The target was an eliciting plant response-like protein from Dikarya, possibly a single domain of it, with the sequence: MQFSKILGALSLLAAASATTVSYDTGYDDPSRPLTSVACSDGTNGVMWKYNWKTQGDVTGFPYIGGAEAISGWNSPNCGTCWQATYNGRTIHILAIDHAASGLNIGLTAMNDLTNGHAEELGRVDADVQQVPLSTCGL

The starting binder was a 117-residue nanobody, numbered here sequentially along its chain: QVQLQESGGGLVQPGGSLRLSCAASGFTFSDYLLRWYRQAPGEEREFVAFISSSGRTANYADSVKGRFTISRDNGKNTLYLQMNSLKPEDTAVYFCVAQRSGTKPSWGQGTQVTVSS

Predicted structure:
Amino acid sequence: MQFSKILGALSLLAAASATTVSYDTGYDDPSRPLTSVACSDGTNGVMWKYNWKTQGDVTGFPYIGGAEAISGWNSPNCGTCWQATYNGRTIHILAIDHAASGLNIGLTAMNDLTNGHAEELGRVDADVQQVPLSTCGL
Amino acid sequence: QVQLQESGGGLVQPGGSLRLSCAASGFTFSDYLLRWYRQAPGEEREFVAFISSSGRTANYADSVKGRFTISRDNGKNTLYLQMNSLKPEDTAVYFCVAQRSGTKPSWGQGTQVTVSS
Repeated sequence: MQFSKILGALSLLAAASATTVSYDTGYDDPSRPLTSVACSDGTNGVMWKYNWKTQGDVTGFPYIGGAEAISGWNSPNCGTCWQATYNGRTIHILAIDHAASGLNIGLTAMNDLTNGHAEELGRVDADVQQVPLSTCGL
Repeated sequence: QVQLQESGGGLVQPGGSLRLSCAASGFTFSDYLLRWYRQAPGEEREFVAFISSSGRTANYADSVKGRFTISRDNGKNTLYLQMNSLKPEDTAVYFCVAQRSGTKPSWGQGTQVTVSS
């Protein structure tokens, strides 16, 4: 009797983990001071490392946001670059802030990811991975 | 290859107006987010404005809100900056910047704007 082996393989192909991507219009504001985000000052922050003061100073603004990997102020994961793919569309985000789960990005970036449907969708499950910093222009 | 060329800079009196243009070639213009930055002598580059690839979203630095308007004409592959109510502190080299999501931004060579009496 040879019928048990098929079931094991199917259960191991359960979905790759999807990562939530949500939006916050605050990341679209070029004048918002970087002192308001987790990756502000401190040795791992972005203000000291790059001499940036506002979100508009950031290379690649408005493709910025928060990532779950950034646990709080001065996280060693500050300034990491993240790729999100949703329905064949791909964006890159420089993580400068904390997010409770997945990525939390600006409205402009979320519309690029969702083909203009950011406000209708609110949040999506996407394929998210860390990528080299050069992908974010740094 | 992305190519950007700014024009329309010059000398203008306080309270005056200028319209900057950025002619673009070598890429699919409608796929790119477009920005204006400026740099005064001895200062770091400063964000001025952006317009989304669709043209539906624009945003501005606080220092220029209500005075400057960013726009794009996809039929002419041209980005514009209409600058009204100019002040001496607007004196700078103005740069056109183009970025497709997932790529490094591309910069033009800049055009000088001088506001003085």

The target site comprised loop residues, including Asp29 to Ser31 and Val58 to Tyr63, the strand residues Ile91 and His92, and helical residues such as Asp28, Thr108 and Asp112. Nothing described here was measured; structures and binding effects alike were computed. Each mutant was compared with its parent, the best design up to that point. The starting nanobody could not be placed on the target with confidence.

## Gly102→Tyr

Gly102, in CDR3 of the starting binder, had no assignable contacts. The complex bearing Gly102→Tyr was predicted to be looser than the parent complex. The mutant also lacked a reliable pose, so contacts could not explain the decline.

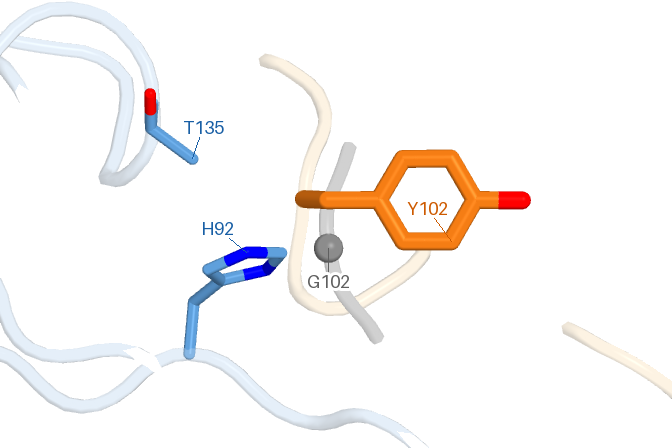
Gly102→Tyr with target His92 and Thr135; in the close-ups, the old side chain is gray, the new one orange and target residues blue. Each close-up shows one of several predicted models, with close polar atoms joined by dashes; the text counts only contacts that most of the models share.

## Leu33→Phe

The partners of Leu33, in CDR1, were likewise unknown. In the computational screen, Leu33→Phe was predicted to weaken binding. Placement remained uncertain, leaving it unclear why an aromatic ring fared worse than the smaller leucine.

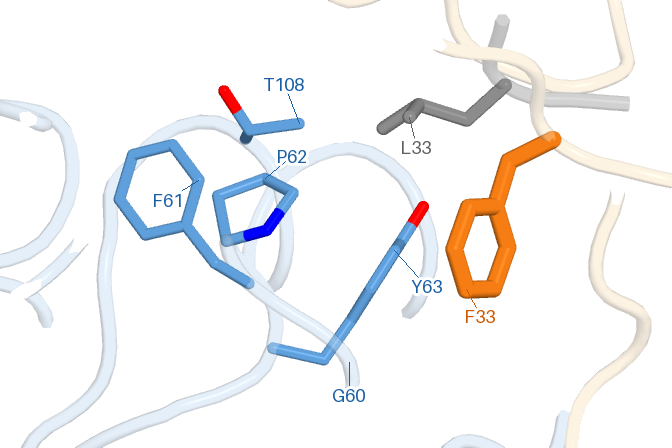
Leu33→Phe with target Gly60 to Tyr63 and Thr108.

## Ser101→Arg

Ser101 lay in CDR3, without established contacts. The binder with Ser101→Arg was expected to bind less avidly than the parent. The substitution added length and positive charge, but no dependable pose showed whether either was responsible.

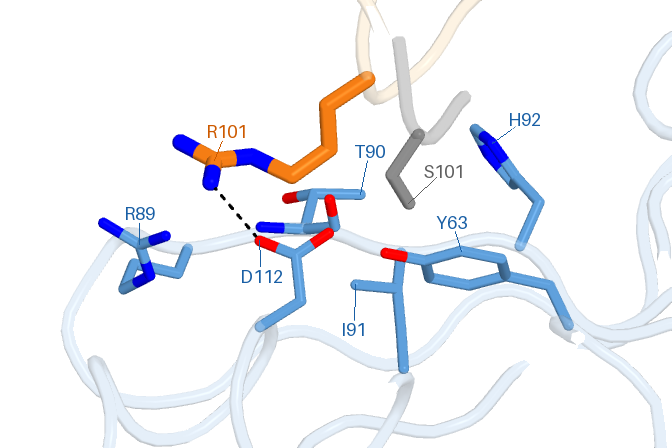
Ser101→Arg with target Tyr63, Arg89 to His92 and Asp112.

## Phe50→Asp

Phe50, at the start of CDR2, also had no defined partners. The Phe50→Asp mutant was modelled as binding less tightly than the parent. An aromatic surface had given way to a short acid, although the still unresolved pose offered no structural explanation.

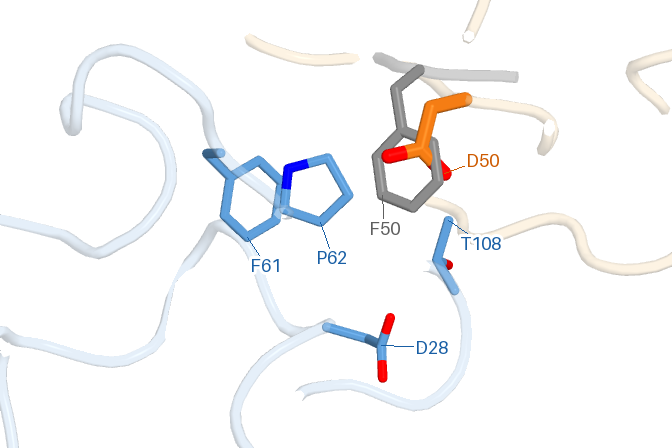
Phe50→Asp with target Asp28, Phe61, Pro62 and Thr108.

## Arg35→Ser

Arg35, at the end of CDR1, could not be assigned contacts either. With Arg35→Ser, predicted binding improved greatly, and this mutant became the parent. The binder now adopted a defined pose, yet Ser35 made no persistent contact with the target. The benefit therefore probably came from removing arginine, whose bulk or charge may have kept neighbouring residues from seating.

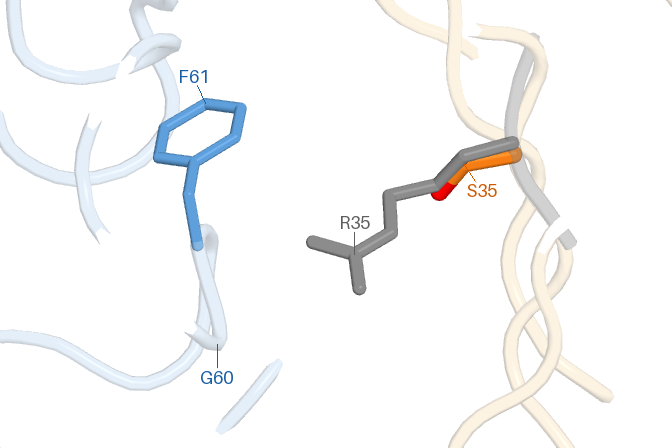
Arg35→Ser with target Gly60 and Phe61.

## Gly102→Ser

In the new parent, Gly102 grazed target Tyr63, His92, Thr135 and Cys136. Gly102→Ser was a large loss for predicted binding. Serine kept only faint contact with target Tyr63 and His92. Together with the tyrosine result, this suggested that the position had little room for a side chain, or needed a backbone conformation accessible mainly to glycine.

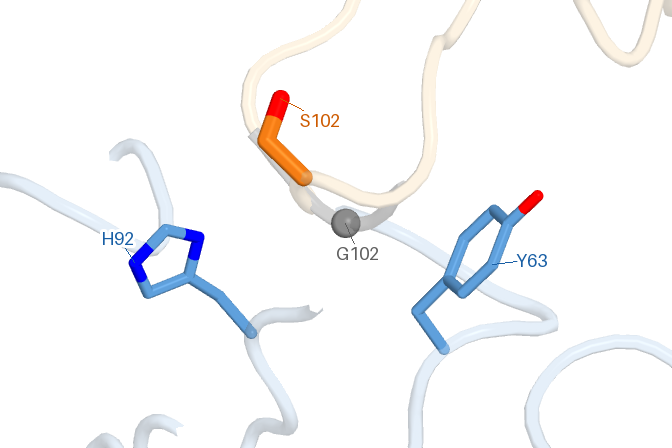
Gly102→Ser with target Tyr63 and His92.

## Ser53→Glu

Ser53, in CDR2, lay just within reach of target Asp112. The complex bearing Ser53→Glu was predicted to be far looser than the parent complex. Glutamate formed a hydrogen bond with target Tyr63 but brought its negative charge close to Asp112. Repulsion between the two acids probably outweighed the new bond.

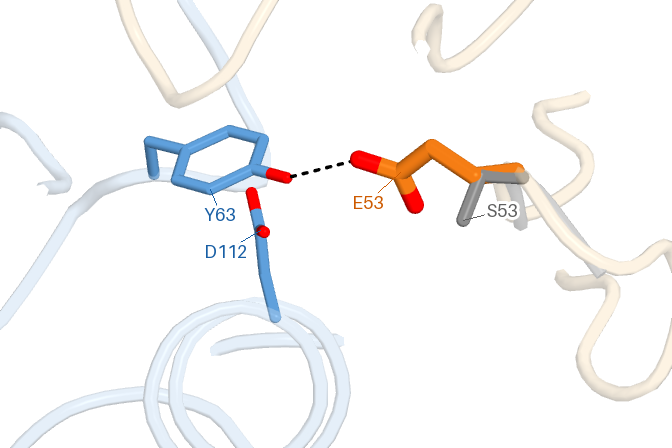
Ser53→Glu with target Tyr63 and Asp112.

## Ser101→Gly

Ser101 now rested against target Ile91 and made a main-chain hydrogen bond with the backbone of target His92. In the screen, Ser101→Gly was predicted to strengthen binding, and it was carried forward alongside Ser35.

Glycine gave up the Ile91 contact, kept the backbone pairing and added another hydrogen bond from its main chain to His92. Binder Thr103 also came to lie against His92, while binder Asp62 lost its packing with target Ser31. Removing the side chain plausibly let CDR3 settle closer to the target strand, consistent with the earlier setback from arginine.

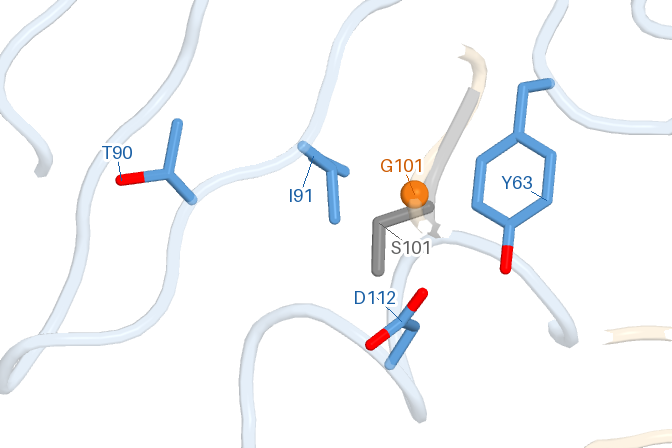
Ser101→Gly with target Tyr63, Thr90, Ile91 and Asp112.

## Phe50→Tyr

The ring of Phe50 nestled among target Asp28, Phe61, Pro62 and Thr108. The binder with Phe50→Tyr was expected to bind more avidly than the parent, and it became the new parent, carrying Ser35, Tyr50 and Gly101.

Tyrosine retained the packing with target Phe61, Pro62 and Thr108 and added hydrogen bonds to Asp28 and Thr108. Its hydroxyl apparently satisfied the polar edge of an otherwise nonpolar patch. In hindsight, aspartate would have forfeited the ring contacts and placed an acid near target Asp28.

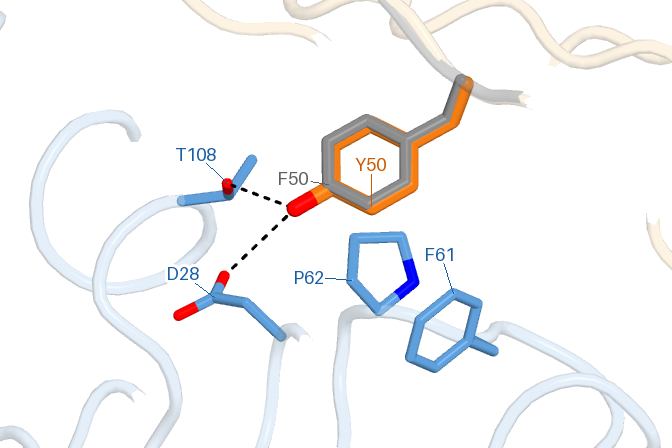
Phe50→Tyr with target Asp28, Phe61, Pro62 and Thr108.

## Asn59→Asp

Asn59, in CDR2, was hydrogen-bonded to the backbone of target Asp28. The Asn59→Asp mutant was modelled as binding much less tightly than the parent. Aspartate lost that bond and only brushed target Asp28, Asp29 and Pro30. New hydrogen bonds from binder Asp62 to target Ser31, and between the backbones of binder Lys104 and target Thr135, did not compensate. The likely cause was the replacement of an amide donor with a carboxylate beside two target acids.

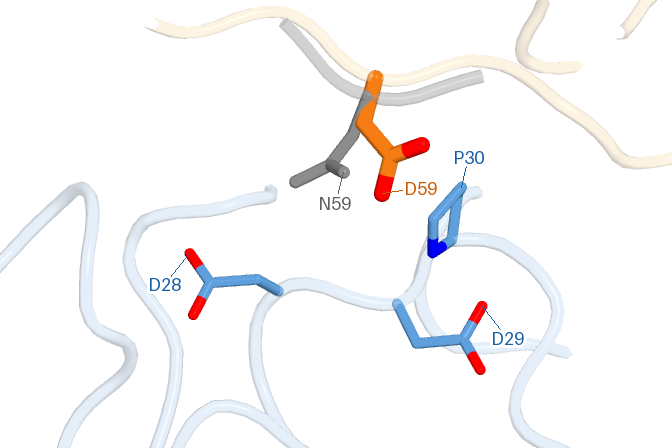
Asn59→Asp with target Asp28, Asp29 and Pro30.

## Pro105→Gly

Pro105, in CDR3, leaned on target Thr59. With Pro105→Gly, predicted binding held about level, and the parent was retained. Glycine had no lasting target contact, and binder Tyr37 lost its hydrogen bond to the backbone of target Gly56. These interactions seemed to contribute little on balance.

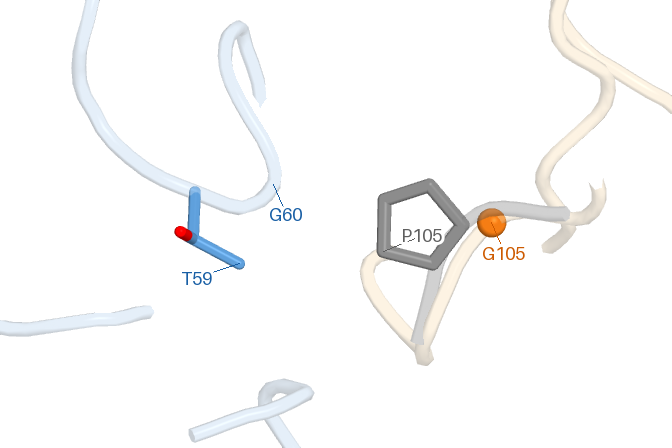
Pro105→Gly with target Thr59 and Gly60.

## Leu33→Arg

Leu33 now sat against target Pro62 and Tyr63. Leu33→Arg was a severe loss for predicted binding, and the mutant could no longer be placed reliably. A long, charged side chain probably suited this nonpolar surface poorly. Because phenylalanine had also been unfavourable, albeit in the starting binder, size and shape appeared to matter as well as hydrophobicity.

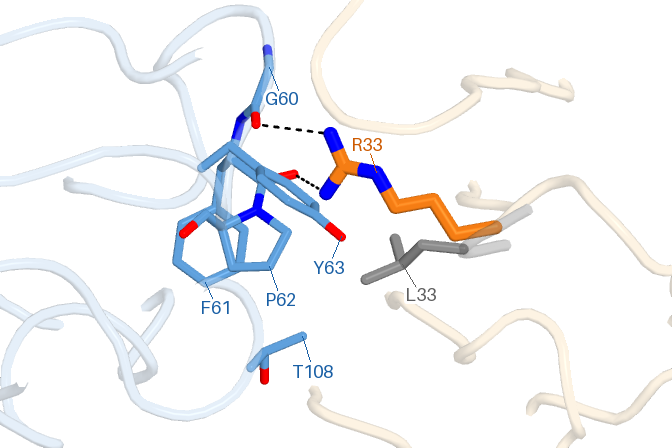
Leu33→Arg with target Gly60 to Tyr63 and Thr108.

## Pro105→Tyr

The parent's Pro105 still had target Thr59 as its only partner. The complex bearing Pro105→Tyr was predicted to be about as tight as the parent complex, and proline was kept. Tyrosine spread across target Thr59, Gly60, Cys136 and Gly137 and hydrogen-bonded to the Cys136 backbone. Binder Thr103 gained a bond to the backbone of target Thr135, whereas binder Lys104 lost its packing with target Gly137. Since neither adding nor removing contacts changed the outcome, position 105 appeared permissive.

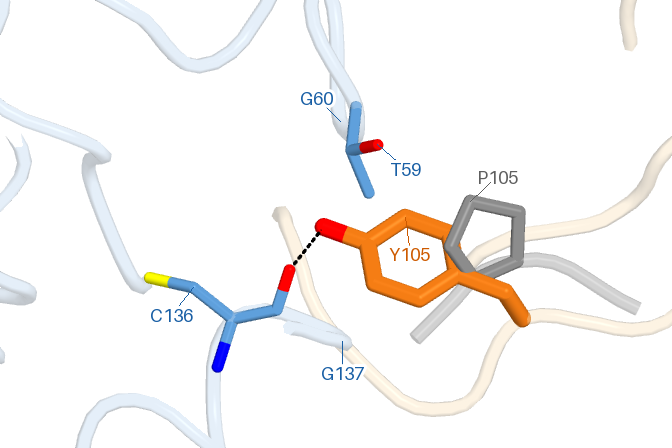
Pro105→Tyr with target Thr59, Gly60, Cys136 and Gly137.

## Arg56→Lys

Arg56, in CDR2, did not consistently touch the target. In the screen, Arg56→Lys was predicted to leave binding essentially unchanged, and it was not adopted. Lysine was equally disengaged, so the result probably reflected a charge-preserving exchange outside the interface.

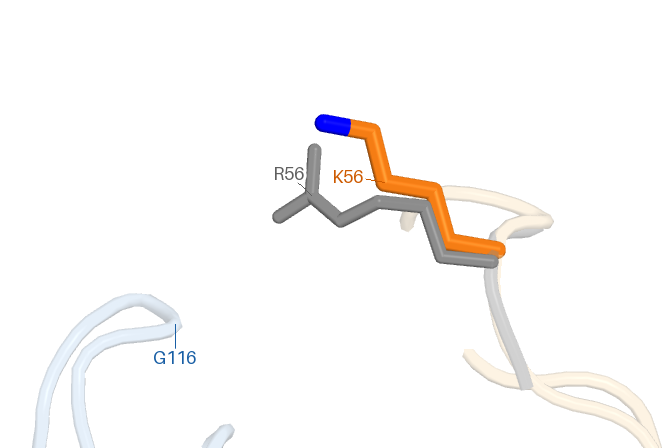
Arg56→Lys with target Gly116.

## Gly102→Val

Gly102 remained in light contact with target Tyr63, His92, Thr135 and Cys136. The binder with Gly102→Val was expected to bind far less avidly than the parent. No trustworthy pose survived. Branched valine would have crowded a narrow space and restricted the backbone, in keeping with the other substitutions here.

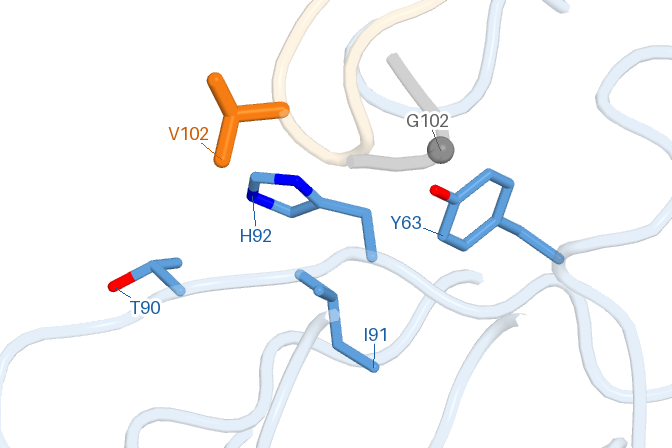
Gly102→Val laid onto the parent's pose, with target Tyr63 and Thr90 to His92.

## Gly101→Lys

Gly101 made two hydrogen bonds to target His92 through its main chain. The Gly101→Lys mutant was modelled as binding much less tightly than the parent. Lysine kept the backbone pairing and packed against target Ile91 and Asp112, but lost the second bond and approached the positive charge of target Arg89. Repulsion may have penalised both lysine and arginine here, while the advantage of glycine over serine suggested that even a small side chain carried a cost.

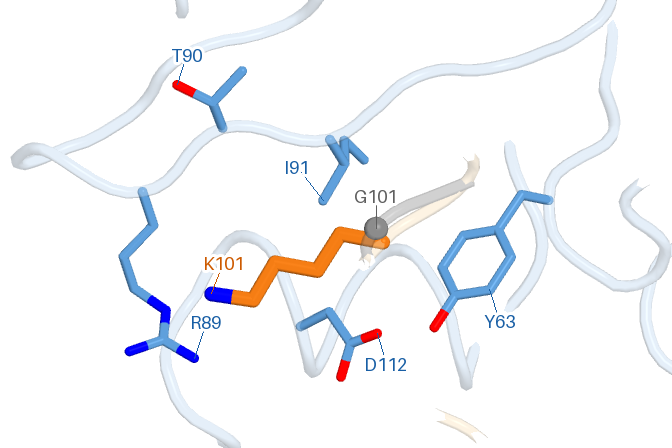
Gly101→Lys with target Tyr63, Arg89, Thr90, Ile91 and Asp112.

## Gly102→Ser with Tyr50 and Gly101

Gly102, which skimmed target Tyr63, His92, Thr135 and Cys136, was again replaced by serine, this time in the parent carrying Tyr50 and Gly101. Predicted binding worsened sharply. Ser102 packed against target His92, but binder Gln99, Thr103 and Pro105 lost their packing with target Gly60, His92 and Thr59, respectively. Accommodating one small side chain had apparently displaced much of CDR3.

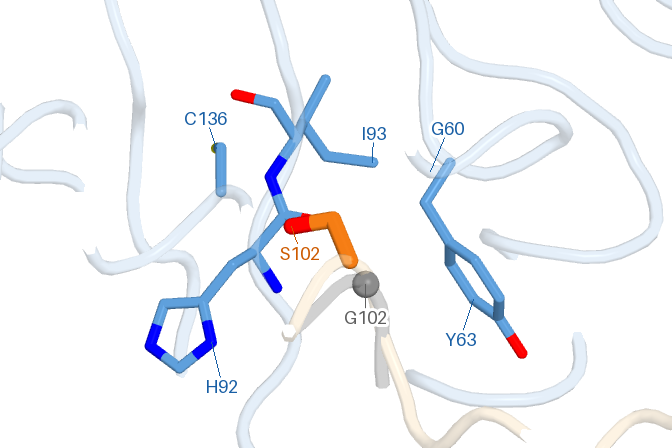
Gly102→Ser with target Gly60, Tyr63, His92, Ile93 and Cys136.

## Requirements of the site

The best design combined Arg35→Ser, Phe50→Tyr and Ser101→Gly. It had a confidently modelled interface and was predicted to bind far better than the starting nanobody.

Its sequence was: QVQLQESGGGLVQPGGSLRLSCAASGFTFSDYLLSWYRQAPGEEREFVAYISSSGRTANYADSVKGRFTISRDNGKNTLYLQMNSLKPEDTAVYFCVAQRGGTKPSWGQGTQVTVSS

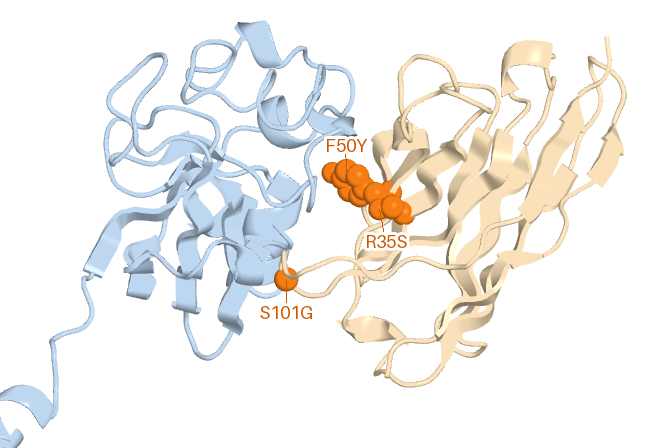
The final complex, with the target in pale blue, the binder in pale orange and side chains differing from the start as orange spheres.

The predictions favoured a binder that covered target Phe61, Pro62 and Tyr63 with leucine at position 33 and an aromatic ring at 50, preferably tyrosine, which also bonded to target Asp28 and Thr108. They favoured small serine over arginine at binder position 35, the amide of asparagine at 59, and glycines at 101 and 102, where CDR3 met target His92. Binder Gln99 bonded to the backbone of target Gly60 and Phe61, and framework Phe47 and Glu44 added packing and a hydrogen bond, respectively, although these three residues were never varied. Positions 56 and 105 tolerated the substitutions tried.

The predictions disfavoured acids at binder positions 50, 53 and 59, near target Asp28, Asp29 or Asp112, along with basic residues at 101, larger residues at 33 and every side chain tested at 102. Close backbone fit and compatible charge appeared to matter more than additional contacts.